# Antibody substitutions at the surface of YjcQ

A tyrosine flanked by glutamates sits in a loop of the YjcQ protein from Bacillota, beside helices that carry both acidic and basic side chains. This surface was the target for a series of antibody Fv variants.

Target sequence: MEEFRTIYRILKILREAMEYEEFDTAAISPDTLDISKPKWEQLMAMLVKNGYIEGVTVIPLLGRPAGIKLSHPRITLKGLEYLQENSMMKKAANLAKGIADII

Starting Fv: VH: EVQLVQSGAEVKKPGSSVKVSCKASGGIFSNYRYSWVRQAPGQGLEWMGVIKLRRGTINYAQKFQGRVTITADESTSTAYMELSSLRSEDTAVYYCARSLNDGDREVLGYWGQGTLVTVSS VL: NFMLTQPHSVSESPGKTVTISCTRSSGKRTKFYVQWYQQRPGSAPTTVIYENYERPSGVPDRFSGSIDSSSNSASLTISGLKTEDEADYYCQSMEFSLQVLVFGGGTKLTVL

This is the structural model for those sequences.
Amino acid sequence: MEEFRTIYRILKILREAMEYEEFDTAAISPDTLDISKPKWEQLMAMLVKNGYIEGVTVIPLLGRPAGIKLSHPRITLKGLEYLQENSMMKKAANLAKGIADII
Amino acid sequence: EVQLVQSGAEVKKPGSSVKVSCKASGGIFSNYRYSWVRQAPGQGLEWMGVIKLRRGTINYAQKFQGRVTITADESTSTAYMELSSLRSEDTAVYYCARSLNDGDREVLGYWGQGTLVTVSS
Amino acid sequence: NFMLTQPHSVSESPGKTVTISCTRSSGKRTKFYVQWYQQRPGSAPTTVIYENYERPSGVPDRFSGSIDSSSNSASLTISGLKTEDEADYYCQSMEFSLQVLVFGGGTKLTVL
Repeated sequence: MEEFRTIYRILKILREAMEYEEFDTAAISPDTLDISKPKWEQLMAMLVKNGYIEGVTVIPLLGRPAGIKLSHPRITLKGLEYLQENSMMKKAANLAKGIADII
Repeated sequence: EVQLVQSGAEVKKPGSSVKVSCKASGGIFSNYRYSWVRQAPGQGLEWMGVIKLRRGTINYAQKFQGRVTITADESTSTAYMELSSLRSEDTAVYYCARSLNDGDREVLGYWGQGTLVTVSS
Repeated sequence: NFMLTQPHSVSESPGKTVTISCTRSSGKRTKFYVQWYQQRPGSAPTTVIYENYERPSGVPDRFSGSIDSSSNSASLTISGLKTEDEADYYCQSMEFSLQVLVFGGGTKLTVL
């Protein structure tokens, strides 16, 4: 599912950014991620609400989707756990594919 | 396999326009981003702009803003770059390039063969 | 907004190792994202390294990429140098706020 691929990409970028003093928030903009602004706003709100990221403010707007302000976006422990679980599933799928190629 | 096949070489007069085509195969055309990069004789690579088909947006390098128009036709899986008000310094090989895959960073993963555009009187 | 600086040329003998540098000119302290392209004479560029370290399928493992955040630089290293490696090499990054790709000036590798 494309949305989960985008979520994985956002979390991976934020994890990689942990090694640096500064984060360029444009690195996770809708333009960089190549998704529509409404979808991006909904995904960012979902990630914040469910505790996968922090440093992002959801701004309620009357009659339209919530606005998103990227202050200091950071991955949380829950986000790191998500990446670890999905990395393990990806490794398992690659191993199964490699076994099939051999057999 | 991914292929980007560009239109043939062109000779143009100063002040005219050129439109180069780039037919893409290998994958769903609208999932990718298509950049245009040019290279003057003996010179380095110069990025001109990108069309992001999934998002439906276009970005141009400041140098070309107002002279370049990047478009695409999903029915023919073809990207286009049109450069207007041509000058002799626009003589170059023009490349199209596709993103490596549908979700990755701004990587130019696949390149067309190039189209020589010569601007002379 | 930023520039990428590469040496104009490097040369080395077959079988040896060469390193091509790419330095980001701004005082940025953000992650440096770099791709490397090879362009043989008369040919279109091809991708040899993406996302700092990754090799596309078909690129030999003697091509490797690295980042030095302390000097704000990236490097392409080619070991076991072969005559077919003689080419121009370009680094590339992105200014995300402007959605603009930035190329280095290119490095001509001569294999003597």

Every structure and every effect on binding described here came from a prediction model, so they are plausible estimates and not measurements. Binder residues are marked HC (heavy chain) or LC (light chain), and unmarked residues belong to the target. Numbering is sequential along each chain. Each round was built on and compared with the reference, the best design up to that point.

## Round 1: HC K52V

HC Lys52, in CDR-H2, hydrogen-bonded to the backbone of Asp31. Valine left predicted binding about the same, and the reference stayed. It only grazed Asp34, which suggested that the hydrogen bond was dispensable.

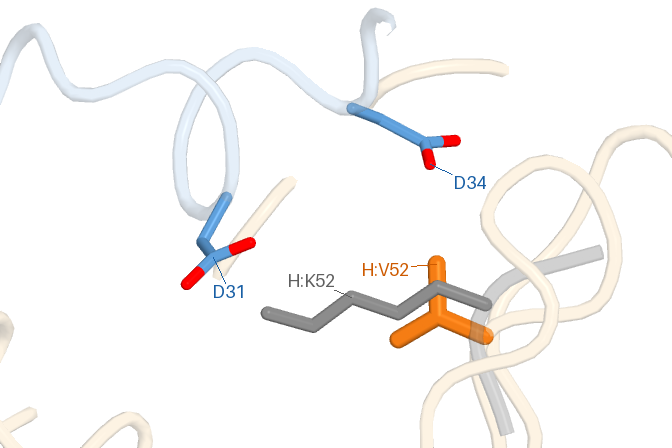
HC K52V beside Asp31 and Asp34, with the old side chain gray, the new one orange and target residues blue. Here and below, any dashes link polar atoms that lie close in one sampled model; a bond that most other predictions lack is treated as absent in the text.

## Round 2: LC K31F/Y33G

In CDR-L1, LC Lys31 lay against Glu16 and Tyr20, while LC Tyr33 brushed Ile13 and Glu16. The pair brought a predicted gain and became the reference. The pose shifted, with LC Phe31 settling against Ile13, Glu16 and Phe23 and the glycine making no lasting contact. The ring may have suited this partly hydrophobic patch, or removing the tyrosine may have made room; neither substitution was tested alone.

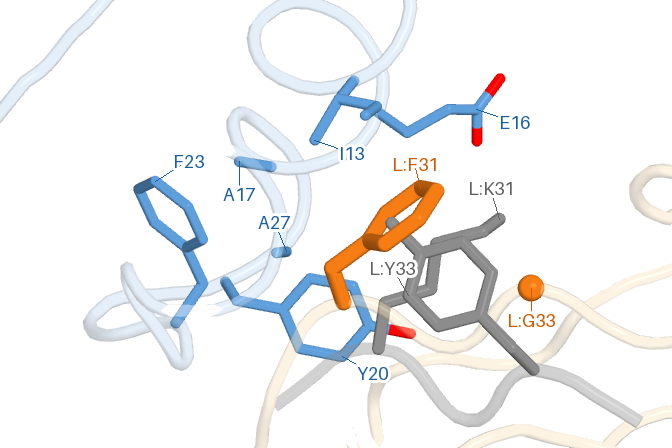
LC K31F/Y33G with Ile13, Glu16, Tyr20 and Phe23.

## Round 3: LC R29V

LC Arg29 had only light contact with Tyr20 and Glu22. Valine caused a large predicted loss, and the variant could not be placed reliably on the target. Such faint contacts did not explain the result, though the charge may have complemented the acidic loop.

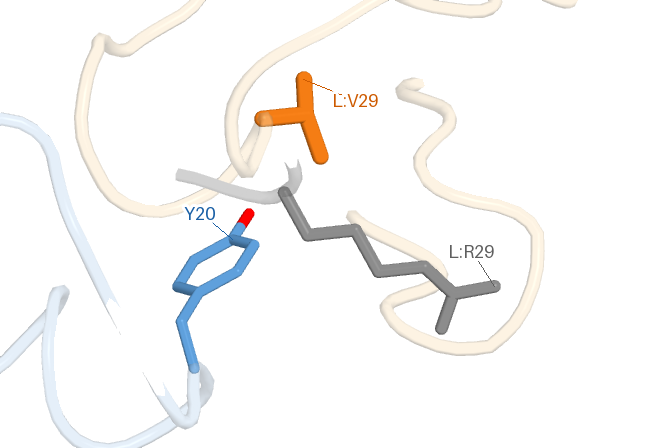
LC R29V near Tyr20, with the variant laid onto the reference pose.

## Round 4: LC T30A

LC Thr30 skimmed Tyr20, Glu22, Phe23 and Asp24. A predicted loss followed its replacement by alanine. The new residue nevertheless rested on Tyr20 and Phe23 and formed a backbone-to-backbone hydrogen bond with Glu22, so the contacts offered no clear cause.

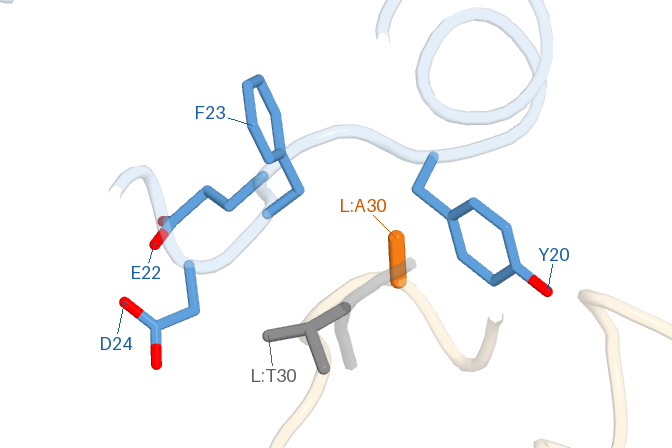
LC T30A with Tyr20, Glu22, Phe23 and Asp24.

## Round 5: HC N101E / LC T30V

HC Asn101, in CDR-H3, grazed Arg5, and LC Thr30 lay loosely along the Tyr20 loop. Together the substitutions were neutral in the prediction and were not kept. The glutamate still scarcely reached Arg5, while the valine packed against Glu16, Ala17, Tyr20 and Phe23. HC Asp102 lost its salt bridge to Arg5, perhaps offsetting that packing.

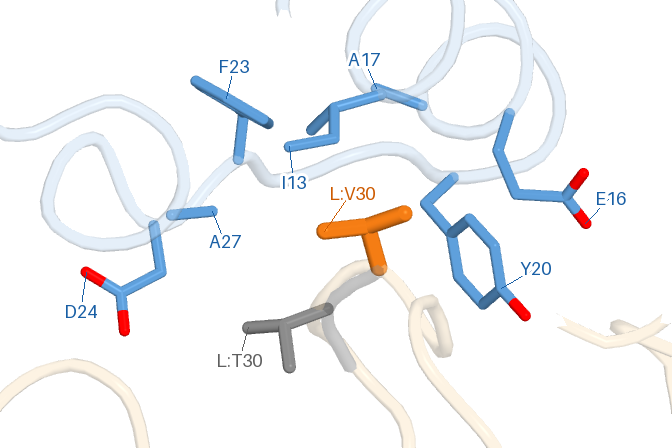
LC T30V with Glu16, Ala17, Tyr20 and Phe23.

## Round 6: HC D102W / LC K28Y/F96T

HC Asp102 formed a salt bridge with Arg5, LC Lys28 had no stable partner, and LC Phe96 in CDR-L3 covered Ala26, Ala27 and Thr32. The predicted loss was large, and no dependable pose emerged. Removing the ring from those small residues was a plausible cause, but the three effects could not be separated.

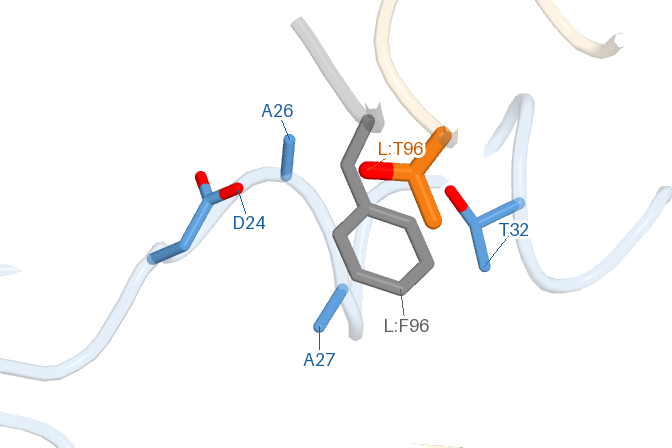
LC F96T with Asp24, Ala26, Ala27 and Thr32.

## Round 7: HC K52E / LC F31Y/S97K

HC Lys52 lightly touched Asp31 and Asp34, LC Phe31 sat on Ile13, Glu16 and Phe23, and LC Ser97 brushed Asp24 and Ala26. Predicted binding held level, leaving the reference in place. The tyrosine kept those three contacts. LC Lys97 paired with Asp24, while HC Glu52 put negative charge near Asp34, and these effects may have cancelled.

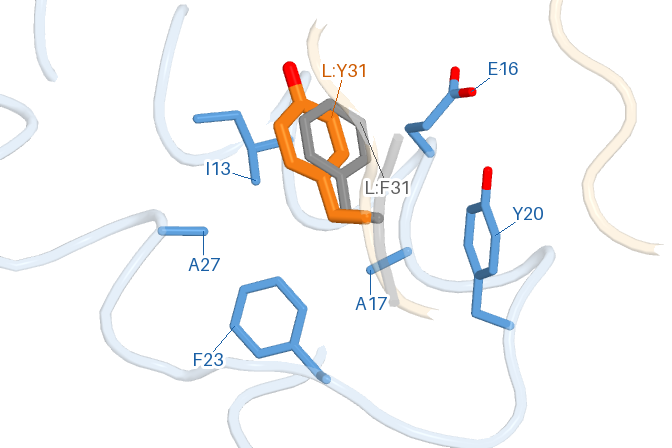
LC F31Y with Ile13, Glu16 and Phe23.

## Round 8: HC R55I

HC Arg55, in CDR-H2, ran along Asp34, Ile35 and Ser36. Isoleucine gave a predicted gain and was carried forward. It kept the packing on Asp34 and Ile35, while HC Arg105 let go of Thr32. A compact side chain may have fitted this loop more easily, although no added contact accounted for the gain.

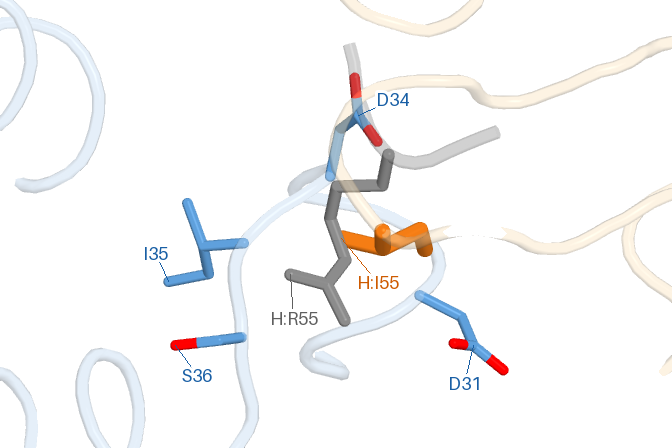
HC R55I with Asp34, Ile35 and Ser36.

## Round 9: HC I55R/R105F / LC T30R

HC Ile55 rested on Asp34 and Ile35. HC Arg105 hydrogen-bonded to Thr6 and the Leu33 backbone, and LC Thr30 to the backbone of Glu22 and Asp24. Changing all three produced a predicted loss. HC Arg55 made extensive contacts, including a salt bridge to Asp31, but HC Phe105 and LC Arg30 hardly met the target. The forfeited hydrogen bonds probably outweighed the additions.

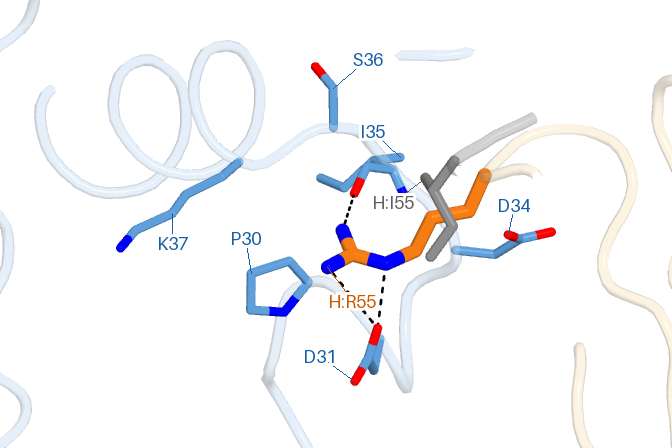
HC I55R with Pro30, Asp31, Asp34 and Ile35.

## Round 10: HC R33F / LC R29A/F32V

HC Arg33, in CDR-H1, leaned on Asp34. LC Arg29 grazed Tyr20 and Glu22, and LC Phe32 grazed Tyr20. The result was a large predicted loss. In a shifted pose, HC Phe33 still met Asp34, LC Val32 reached Ile13 and Glu16, and LC Ala29 had no consistent contact. Given round 3, removal of LC Arg29 was the leading suspect.

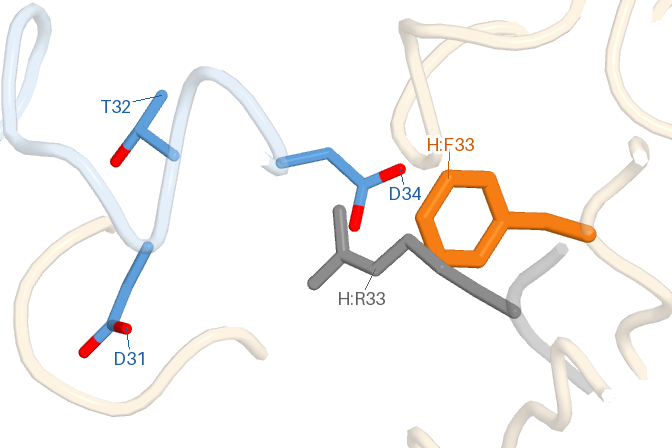
HC R33F with Asp31, Thr32 and Asp34.

## Round 11: HC R33F/I55R / LC F96Y

HC Arg33 and HC Ile55 both touched Asp34, the latter also Ile35, and LC Phe96 lay over Ala26, Ala27 and Thr32. A predicted gain made this combination the reference. Both new rings preserved the earlier packing. HC Arg55 hydrogen-bonded to the Ile35 backbone, and both it and HC Lys52 formed salt bridges with Asp34. Since isoleucine had been preferred in round 8, any benefit from this arginine probably depended on the accompanying substitutions.

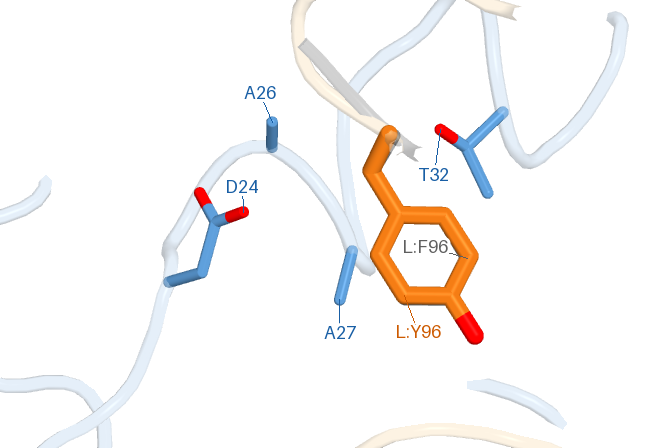
LC F96Y with Asp24, Ala26, Ala27 and Thr32.

## Round 12: LC T30R

LC Thr30 held the backbone of Glu22 and Asp24 through hydrogen bonds. Arginine alone led to a predicted loss. It lay against Tyr20 and made neither bond, suggesting that a short hydroxyl side chain better matched this loop.

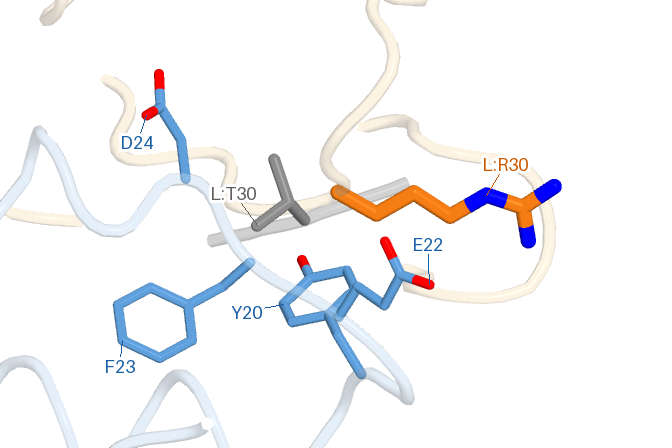
LC T30R with Tyr20, Glu22, Phe23 and Asp24.

## Round 13: HC R55F / LC Y96R

HC Arg55 engaged Asp34 and Ile35, and LC Tyr96 covered Ala26, Ala27 and Thr32. This variant suffered a large predicted loss. HC Phe55 retained only packing on Asp34, LC Arg96 no longer reached Ala26, and LC Thr30 lost its hydrogen bonds. As in round 6, losing the LC ring may have mattered, although the missing salt bridge from HC Arg55 could also have contributed.

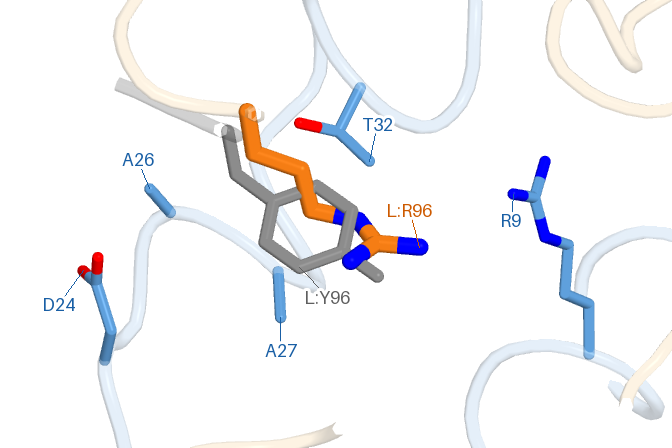
LC Y96R with Ala26, Ala27 and Thr32.

## Round 14: HC G103N / LC K28Y

The backbone of HC Gly103 hydrogen-bonded to Arg9, and LC Lys28 now formed a salt bridge with Glu22. The two substitutions came out as a predicted loss. The asparagine kept the backbone bond, whereas the tyrosine traded the salt bridge for packing on Asp24. LC Phe31 also came away from Ile13 and Glu16, so a disturbed CDR-L1 was a possible cause.

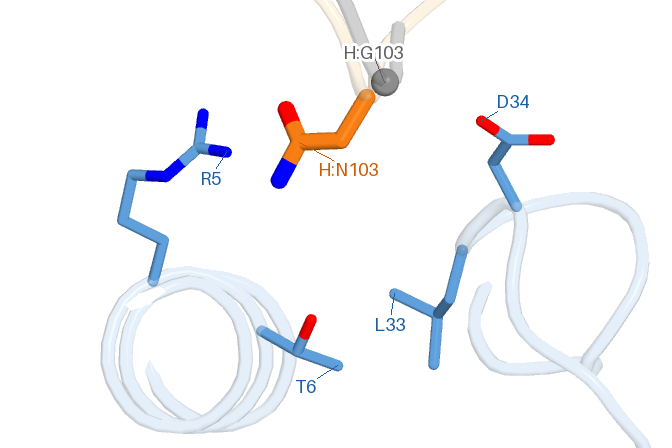
HC G103N with Arg5, Thr6, Leu33 and Asp34.

## Round 15: LC N52H/E54A

In CDR-L2, LC Asn52 just reached Glu16, as LC Glu54 did Lys12. Replacing them incurred a large predicted loss. The histidine remained marginal and the alanine had no steady partner. These small local changes explained little, but altered contacts in CDR-L1 and CDR-H3 hinted at an indirect effect on neighboring loops.

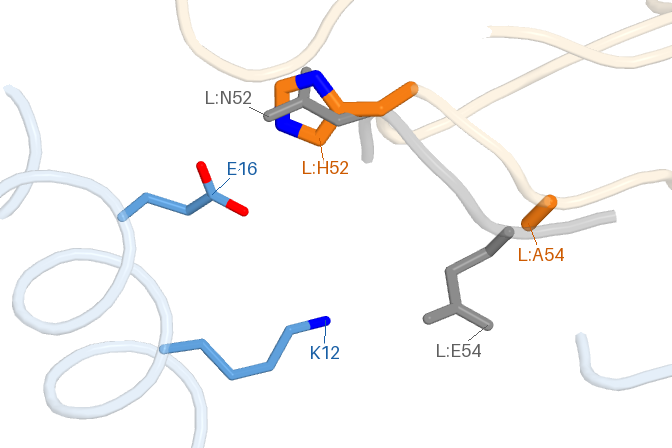
LC N52H/E54A with Lys12 and Glu16.

## Round 16: HC D102W

HC Asp102 was paired with Arg5. With tryptophan there was no appreciable predicted change, and the reference stood. The ring packed against Glu2, possibly compensating for the salt bridge. This made it a less likely cause of the loss in round 6, though the background differed.

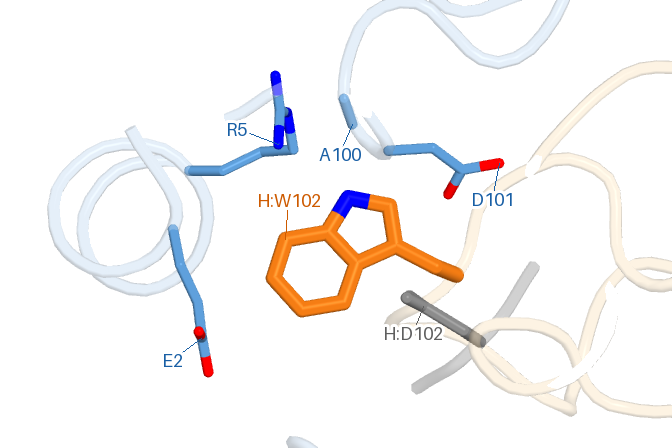
HC D102W with the target's Glu2, Arg5, Ala100 and Asp101.

## Round 17: LC F31R

LC Phe31 nestled among Ile13, Glu16, Ala17 and Phe23. Arginine yielded neither a predicted gain nor a loss and was not adopted. It lay along Ile13, Glu16, Ala17 and Tyr20 and formed a salt bridge with Glu16. That may have balanced the hydrogen bonds lost by LC Thr30 and LC Tyr53.

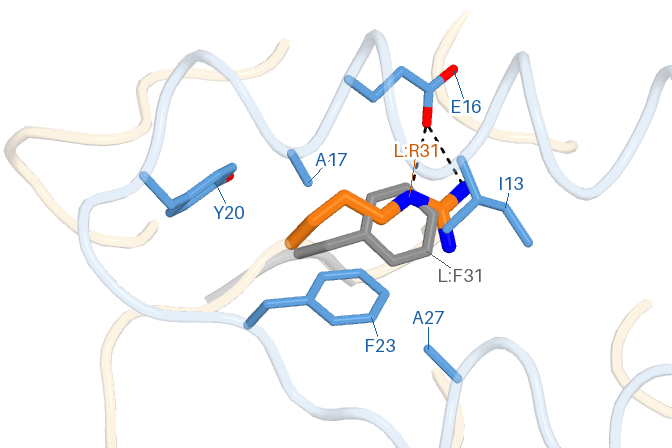
LC F31R with Ile13, Glu16, Ala17, Tyr20 and Phe23.

## The resulting design: HC R33F / LC K31F/Y33G/F96Y

The best design was that of round 11, with a confidently modelled interface and a large predicted gain over the start. It retained the round 2 pair, while HC position 55 had returned to arginine.

Final Fv: VH: EVQLVQSGAEVKKPGSSVKVSCKASGGIFSNYFYSWVRQAPGQGLEWMGVIKLRRGTINYAQKFQGRVTITADESTSTAYMELSSLRSEDTAVYYCARSLNDGDREVLGYWGQGTLVTVSS VL: NFMLTQPHSVSESPGKTVTISCTRSSGKRTFFGVQWYQQRPGSAPTTVIYENYERPSGVPDRFSGSIDSSSNSASLTISGLKTEDEADYYCQSMEYSLQVLVFGGGTKLTVL

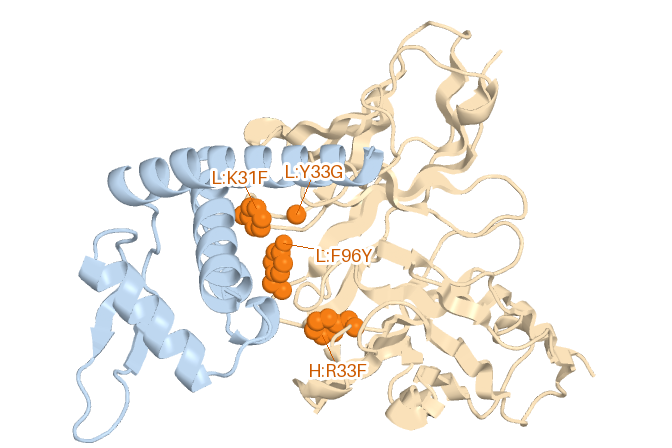
The whole final complex, with the target pale blue, the binder pale orange and side chains that differ from the start as orange spheres.

The predictions favored large side chains on two patches. Over Ala26, Ala27 and Thr32, that meant an aromatic ring at LC position 96; both variants without one fared very poorly, though each carried other substitutions. Around Ile13 and Glu16, LC position 31 accepted phenylalanine, tyrosine or arginine, always alongside LC Gly33.

Along the acidic Tyr20 loop, the preference was for LC Thr30 bonding to the backbone, with the basic LC Lys28 and LC Arg29 beside it. Asp34 was best served by HC Phe33, HC Lys52 and HC Arg55 together. The basic helix met acidic partners, with HC Asp102 at Arg5, HC Asp104 at Arg9 and LC Glu51 at Lys12, although the first was replaceable and the others were never varied.

The predictions argued against alanine or arginine at LC position 30, against removing LC Arg29, and against the LC N52H/E54A pair. The last two cases involved residues that scarcely touched the target, so sparse contact was a poor guide to which positions were free to change.